Q: What are the target and the starting binder?

A: The target is a response regulator receiver domain from Rhodospirillales: MGTALIAEDDSQIRDLVSRWLEGSGWRVVAVDDGHDAIQLLAETPVDLVVADLFLKGDCGLGLLRRVNPHLTGMPVIILGQGGDGSALDYGRIATLLGAAGVLTRPFDRNEFLHTLAAALEPRTPGGQP

The binder is a 72-residue minibinder: SKEILMKIKKQTDIVIDYIIMLRKTEHKIKKAMKEGNIKKAKIYIKKYIKILKVLIEHLEILEELKEELKNQ

A model of the two together, with the target as the first chain:
Amino acid sequence: MGTALIAEDDSQIRDLVSRWLEGSGWRVVAVDDGHDAIQLLAETPVDLVVADLFLKGDCGLGLLRRVNPHLTGMPVIILGQGGDGSALDYGRIATLLGAAGVLTRPFDRNEFLHTLAAALEPRTPGGQP
Amino acid sequence: SKEILMKIKKQTDIVIDYIIMLRKTEHKIKKAMKEGNIKKAKIYIKKYIKILKVLIEHLEILEELKEELKNQ
């Protein structure tokens, strides 16, 4: 395992996901602010990112841009709100942008761990279906 | 190939930029509606639709690039 960065402003979700990752052997660094997340990526080796797509100022989009998962292969799991009739399927868009997993609220521990396991499967540069 | 990955990088940046513009415009629509400013809301709705159409085109290009990558 390695270091997981969690960027989520909901303290309950942030705490739950942190505990689930720690229980799986990850060292967790948790932030509630996109600026802090980006700065932490610049200062610390991170092996997994779990982020809300639209955290303050579209922070999850900024994290996807900064990580560049298509090139780096770093696993990024995007936490979504679930559809409310939006014209865009942001879960599918996150996947197109390189997210290795997408998880829509509400979710439980088993759903998170299954998404995590799938996201950690080896990805070759050049993409897998 | 590395060339297709660079095209994907450029396209993801474009898509991200348009999503950011779309959400900023959506915020302006909501604010104008909350203020009761229907004229301003109509202007921003027209802008939103224009941005959305361009975003959809870029999403299609990104899908095609990712499909091309799978076939290599």
């Amino acid at each position: 395992m390695g270091t997981a960065l969690i960027a989520e402003d909901d303290s309950q979700i942030r705490d739950l996901v942190s505990r689930w990752l720690e229980g799986s052997g990850w060292r967790v660094v948790a932030v509630d602010d996109g600026h802090d997340a980006i700065q932490l990526l610049a200062e610390t080796p991170v092996d997994l990112v779990v982020a809300d797509l639209f955290l303050k100022g579209d922070c999850g989009l900024g994290l996807l841009r900064r990580v560049n998962p298509h090139l780096t292969g770093m696993p990024v799991i995007i936490l979504g709100q679930g559809g409310d009739g939006s014209a865009l399927d942001y879960g599918r868009i996150a996947t197109l942008l390189g997210a290795a997993g997408v998880l829509t609220r509400p979710f439980d521990r088993n759903e998170f761990l299954h998404t995590l396991a799938a996201a950690l499967e080896p990805r070759t540069p050049g993409g897998q279906p | 190939s590395k060339e297709i990955l660079m095209k994907i990088k450029k396209q993801t940046d474009i898509v991200i930029d348009y999503i950011i513009m779309l959400r900023k415009t959506e915020h302006k629509i909501k604010k104008a509606m909350k203020e009761g400013n229907i004229k301003k809301a109509k202007i921003y709705i027209k802008k939103y639709i224009k941005i959305l159409k361009v975003l959809i085109e870029h999403l299609e290009i990104l899908e095609e690039l990712k499909e091309e990558l799978k076939n290599q």

Q: Where do they meet?

A: The binder's two helices cover a hydrophobic target patch including Leu61, Leu88, Ile93, Leu96 and Leu97, bordered by Asp58, Arg65, His70 and Arg92. All structures and binding outcomes here are computed, not measured. Substituted residues are always the binder's, and their contact partners the target's.

Q: Ile8 packs against His70, and Leu52 against Leu88. Does Ile8 to Asp with Leu52 to Phe gain or lose affinity compared with the template, the best design so far?

A: It loses a great deal of predicted affinity, and no reliable pose emerges. Charge at a packing position or added bulk could be responsible.

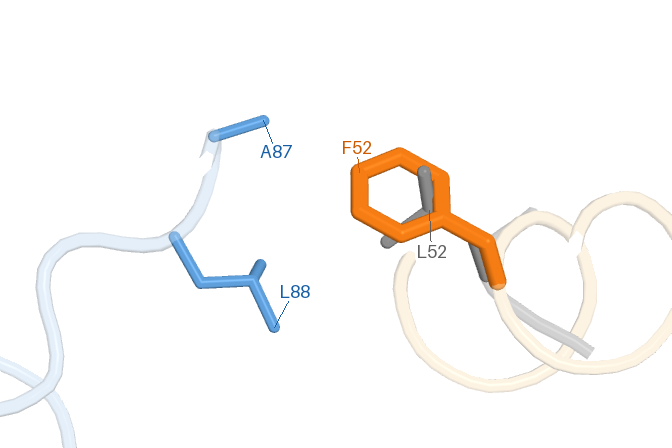
Leu52 to Phe near target Ala87 and Leu88, with the old side chain gray, the new orange and target residues blue. Only one of the repeated predictions is pictured each time, with dashes for its possible hydrogen bonds; the description keeps to bonds found in a majority of the models.

Q: Ile20 grazes Asp58, Leu61 and Arg65, while Leu62 rests on Leu96. How do Ile20 to Met and Leu62 to Ala affect binding?

A: This candidate probably underperforms the template. Met20 packs against Asp58 and Leu61, and Ala62 still meets Leu96, but binder Lys66 loses its hydrogen bond to His70. Alanine may fill the space too poorly.

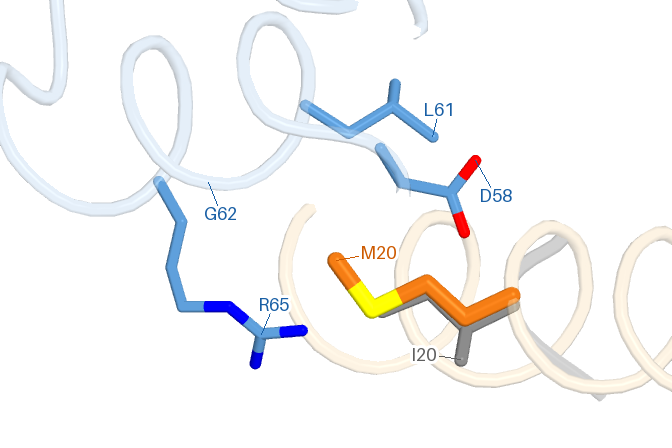
Ile20 to Met near target Asp58, Leu61 and Arg65.

Q: Ile19 contacts Leu61, Leu22 and Leu55 brush Leu88, and Lys66 hydrogen-bonds to His70 and the Thr95 and Leu96 backbone. Is binding tighter or looser with Ile19 to Leu, Leu22 to Ile, Leu55 to Phe and Lys66 to Met?

A: Looser, by prediction. Leu19 also reaches Tyr90 and Ile93, Ile22 packs on Leu88, and Phe55 on Leu88 and Ile93. Met66 only leans on His70, so lost hydrogen bonds may outweigh the extra packing.

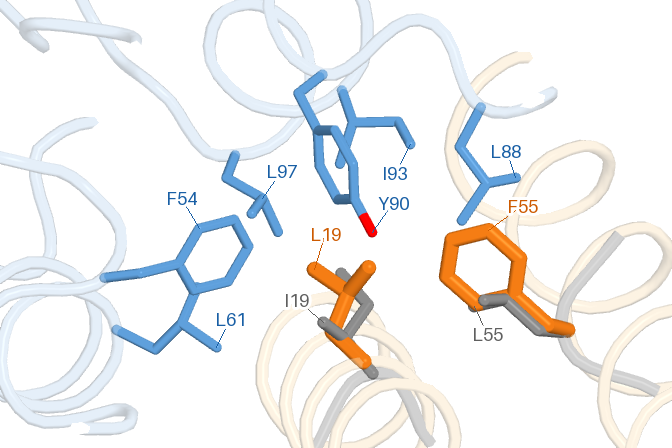
Ile19 to Leu and Leu55 to Phe near target Leu61, Leu88, Tyr90 and Ile93.

Q: Thr12 touches Leu97, Asp13 salt-bridges to Arg65, and Leu59 sits on Ile93. Where does a candidate with Thr12 to Ser, Asp13 to Asn, Leu59 to Ile and Lys66 to Arg stand?

A: Level with the template in predicted binding. Ser12 and Asn13 make only faint contact, but Ile59 retains Ile93 and Arg66 still bonds to the Thr95 backbone. These conservative substitutions apparently preserve enough.

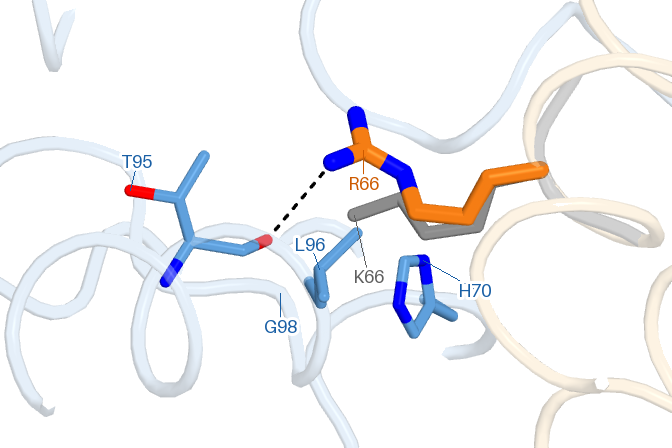
Lys66 to Arg near target His70, Thr95 and Leu96.

Q: Lys70 skims the target's tail. Imagine Lys70 to Arg with Asp13 to Glu, Ile19 to Ala and Leu22 to Phe. How would affinity compare?

A: Predicted affinity is much lower. Phe22 packs against Leu88, but Arg70 has no lasting partner, Glu13 meets Arg65 without a salt bridge, and Ala19 scarcely reaches Leu61. A cavity at position 19 is one plausible cause.

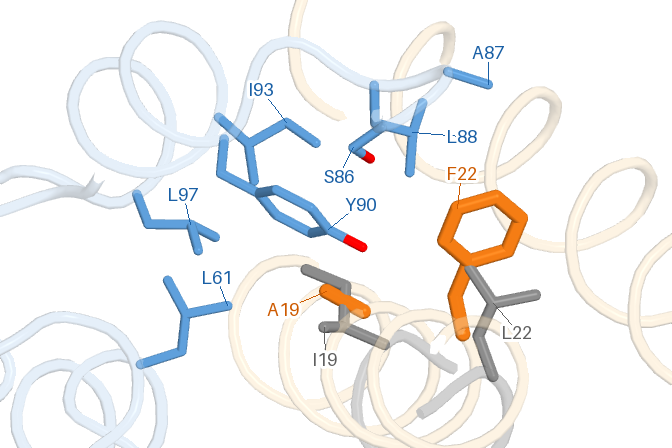
Ile19 to Ala and Leu22 to Phe near target Leu61, Leu88 and Tyr90.

Q: Do Leu59 to Glu, at the Ile93 contact, and Lys66 to His, at the backbone contact, strengthen the hold?

A: No, modelled binding is far weaker, with no dependable pose. Glutamate likely suits the nonpolar Ile93 poorly, and histidine lacks lysine's reach.

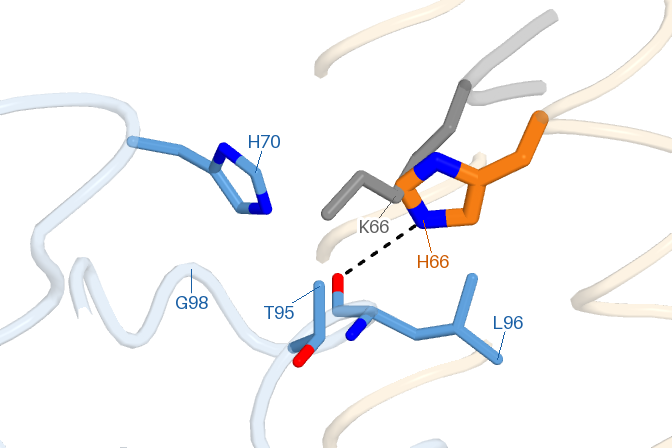
Lys66 to His near target His70, Thr95 and Leu96.

Q: Returning to the positions facing Leu61, Leu88 and Leu96, do Ile20 to Phe, Leu52 to Tyr, Leu62 to Phe and Lys66 to Arg gain or lose affinity?

A: They lose heavily in the prediction. All the new rings pack against the target, with Phe62 spanning His70, Leu96 and Leu97, yet Arg66 makes no hydrogen bonds. The bulk may shift the helices unfavorably.

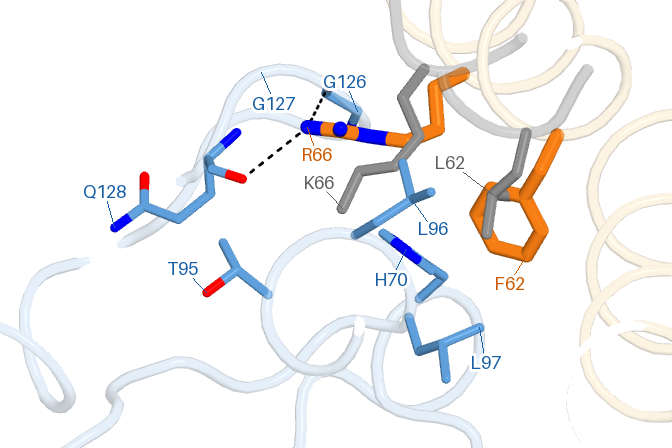
Lys66 to Arg and Leu62 to Phe near target His70, Leu96 and Leu97.

Q: Leu5 touches Leu71, Asp17 pairs with Arg65, Glu63 with Arg92, and Leu69 lies on Gly126. What is the effect of Leu5 to Tyr, Asp17 to Trp, Glu63 to Arg and Leu69 to His?

A: The candidate probably underperforms by a wide margin, and its placement is uncertain. Both substituted acids can no longer form salt bridges, and Arg63 could repel target Arg92.

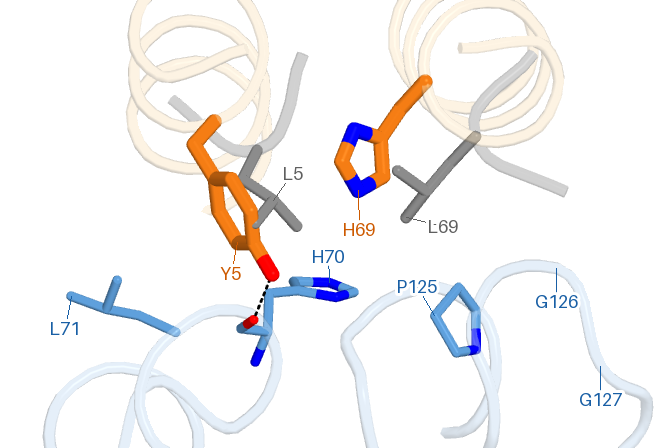
Leu5 to Tyr and Leu69 to His near target His70, Leu71 and Gly126.

Q: Asp13 and Asp17 both engage Arg65. Is binding tighter or looser with Asp13 to Glu, Asp17 to Asn, Ile20 to His and Leu69 to Val?

A: Much looser, as computed, with no trustworthy pose. Altering both aspartates may leave Arg65 without a well-placed partner, though the other substitutions could contribute.

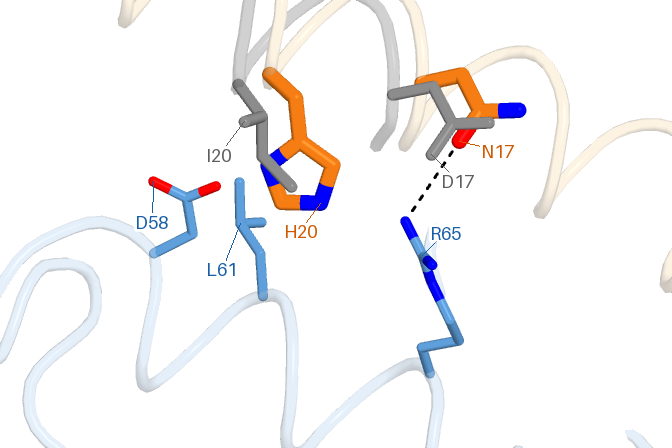
Ile20 to His and Asp17 to Asn near target Asp58, Leu61 and Arg65.

Q: His27 has no stable contact. Where does His27 to Arg, with Thr12 to Ser, Asp13 to Asn and Leu69 to Pro, stand?

A: Behind the template in predicted binding. Arg27 gains a salt bridge to Asp58, while Pro69 leaves Gly126. Ser12 and Asn13 were tolerated earlier, so helix-breaking proline is a reasonable suspect.

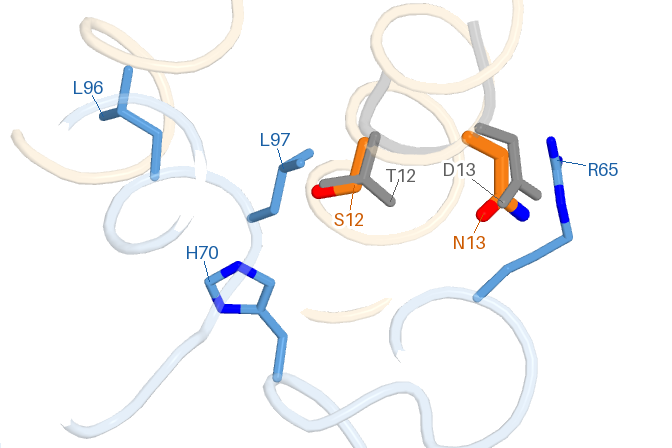
Thr12 to Ser and Asp13 to Asn near target Arg65, His70 and Leu97.

Q: Ile56 also lacks a steady partner. Imagine only Ile56 to Arg and, beside Leu97, Thr12 to Ser. How would affinity compare?

A: Predicted affinity is higher, and this becomes the template. Arg56 hydrogen-bonds to the Ala87 backbone, Ser12 makes light contact, and binder Lys66 loses its bond to His70. Arginine's reach may explain the gain, but neither substitution is isolated.

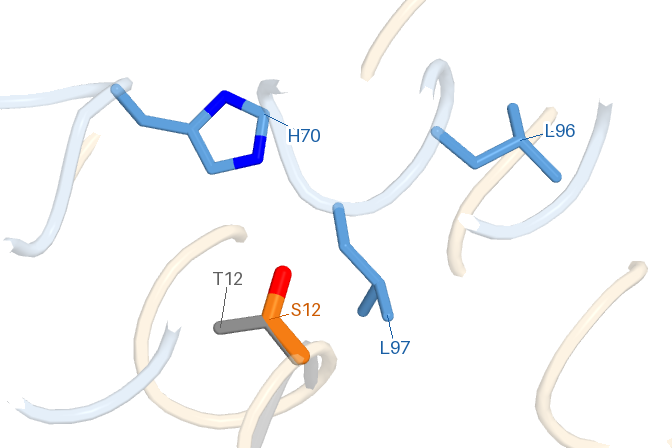
Thr12 to Ser near target His70, Leu96 and Leu97.

Q: Leu59 still covers Ile93, and Glu63 pairs with Arg92. Do Leu59 to Arg and Glu63 to Asp strengthen binding?

A: No, predicted binding falls sharply, without a credible pose. Position 59 again receives a charge, probably unwelcome against Ile93, and aspartate may fall short of Arg92.

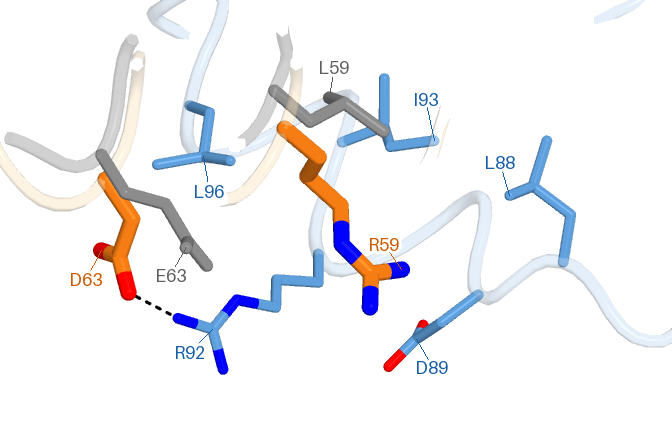
Leu59 to Arg and Glu63 to Asp near target Arg92, Ile93 and Leu96.

Q: In this template, Lys9 touches Asn68 and bonds to the Arg65 backbone, while His27 and Leu69 lack steady contacts. Do Lys9 to Ser, His27 to Arg, Glu63 to Gln and Leu69 to Glu gain or lose affinity?

A: They gain predicted affinity, and all carry forward into a new template. Ser9 hydrogen-bonds to Asn68 and meets Leu71, Arg27 salt-bridges to Asp58, Gln63 hydrogen-bonds to Arg92, and Glu69 skims the tail. Binder Ser12 now bonds to His70, though Lys66 lets go of Thr95. Better polar matching around the rim may be the shared benefit.

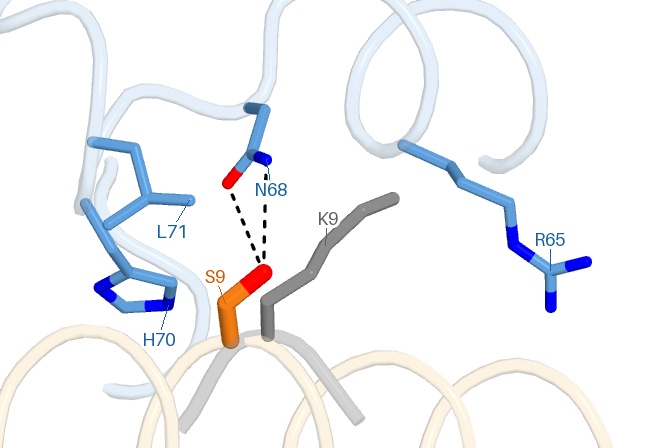
Lys9 to Ser near target Arg65, Asn68 and Leu71.

Q: Ile4 has no regular partner, and Lys66 bonds to the Leu96 backbone. How do Ile4 to Leu and Lys66 to Arg affect binding?

A: The candidate probably matches the template. Leu4 remains unengaged. Arg66 adds contacts with His70 and the Thr95 backbone, perhaps offset by repulsion from target Arg123.

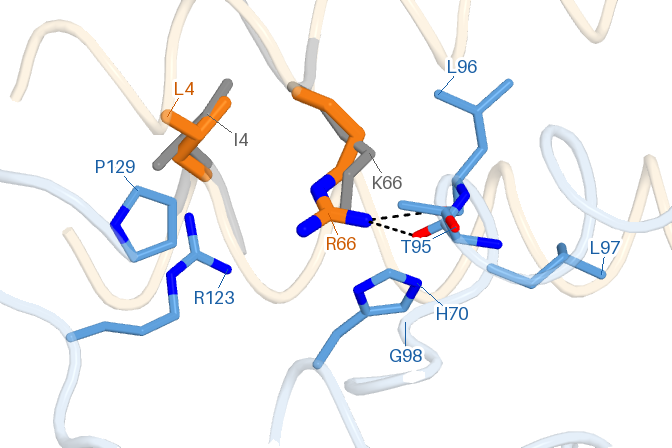
Lys66 to Arg and Ile4 to Leu, with target His70, Thr95, Leu96 and Arg123.

Q: Asp13 holds Arg65, and Lys70 now has no steady contact. Is binding tighter or looser with Asp13 to Asn and Lys70 to Ala?

A: Neither; it is expected to bind about as well. Asn13 only brushes Arg65, and Ala70 grazes Gly126. The salt bridge seems dispensable, perhaps because binder Asp17 remains.

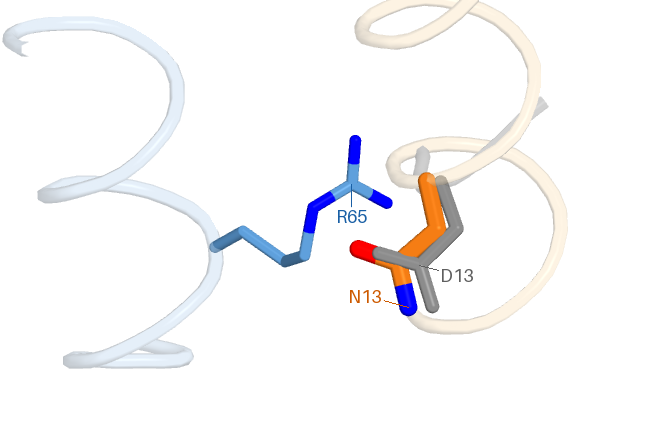
Asp13 to Asn near target Arg65.

Q: Ile19 packs against Leu61 and Tyr90. Where does Ile19 to Arg with Asp13 to Glu stand?

A: Far behind in predicted binding, with no convincing pose. Burying a charge is probably costly, although Glu13 appears only in poor candidates and may share the blame.

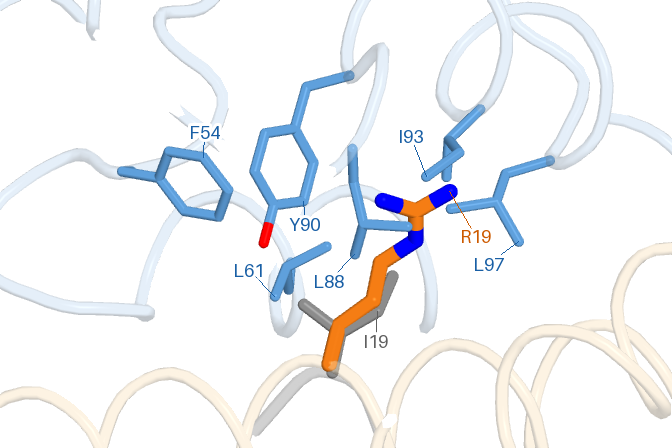
Ile19 to Arg, laid onto the template's pose, near target Leu61, Tyr90 and Ile93.

Q: Which design is best overall?

A: The last template, predicted to bind better than the start through a confidently modelled interface. It carries Lys9 to Ser, Thr12 to Ser, His27 to Arg, Ile56 to Arg, Glu63 to Gln and Leu69 to Glu: SKEILMKISKQSDIVIDYIIMLRKTERKIKKAMKEGNIKKAKIYIKKYIKILKVLREHLEILQELKEEEKNQ

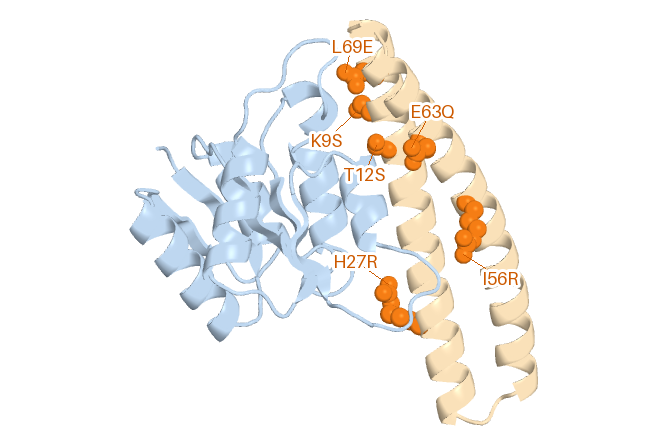
The final complex, with the target pale blue, the binder pale orange and side chains that differ from the start as orange spheres.

Q: What does this target want from a binder?

A: The predictions favor an aliphatic core: binder Ile16 and Ile19 on target Leu61, Val15 on Leu97, Leu52 on Leu88, leucine or isoleucine at 59 on Ile93, and Leu62 on Leu96.

Around it, they favor matched polar groups: Asp17 for target Arg65, arginines at 23 and 27 for Asp58, serines at 9 and 12 for Asn68 and His70, Gln63 for Arg92, Arg56 for the Ala87 backbone, and lysine or arginine at 66 for the backbone around Leu96.

Since substitutions came in groups, individual blame is uncertain, but the predictions discourage charged or undersized core residues, several added aromatic rings, glutamate at 13 and proline within a helix.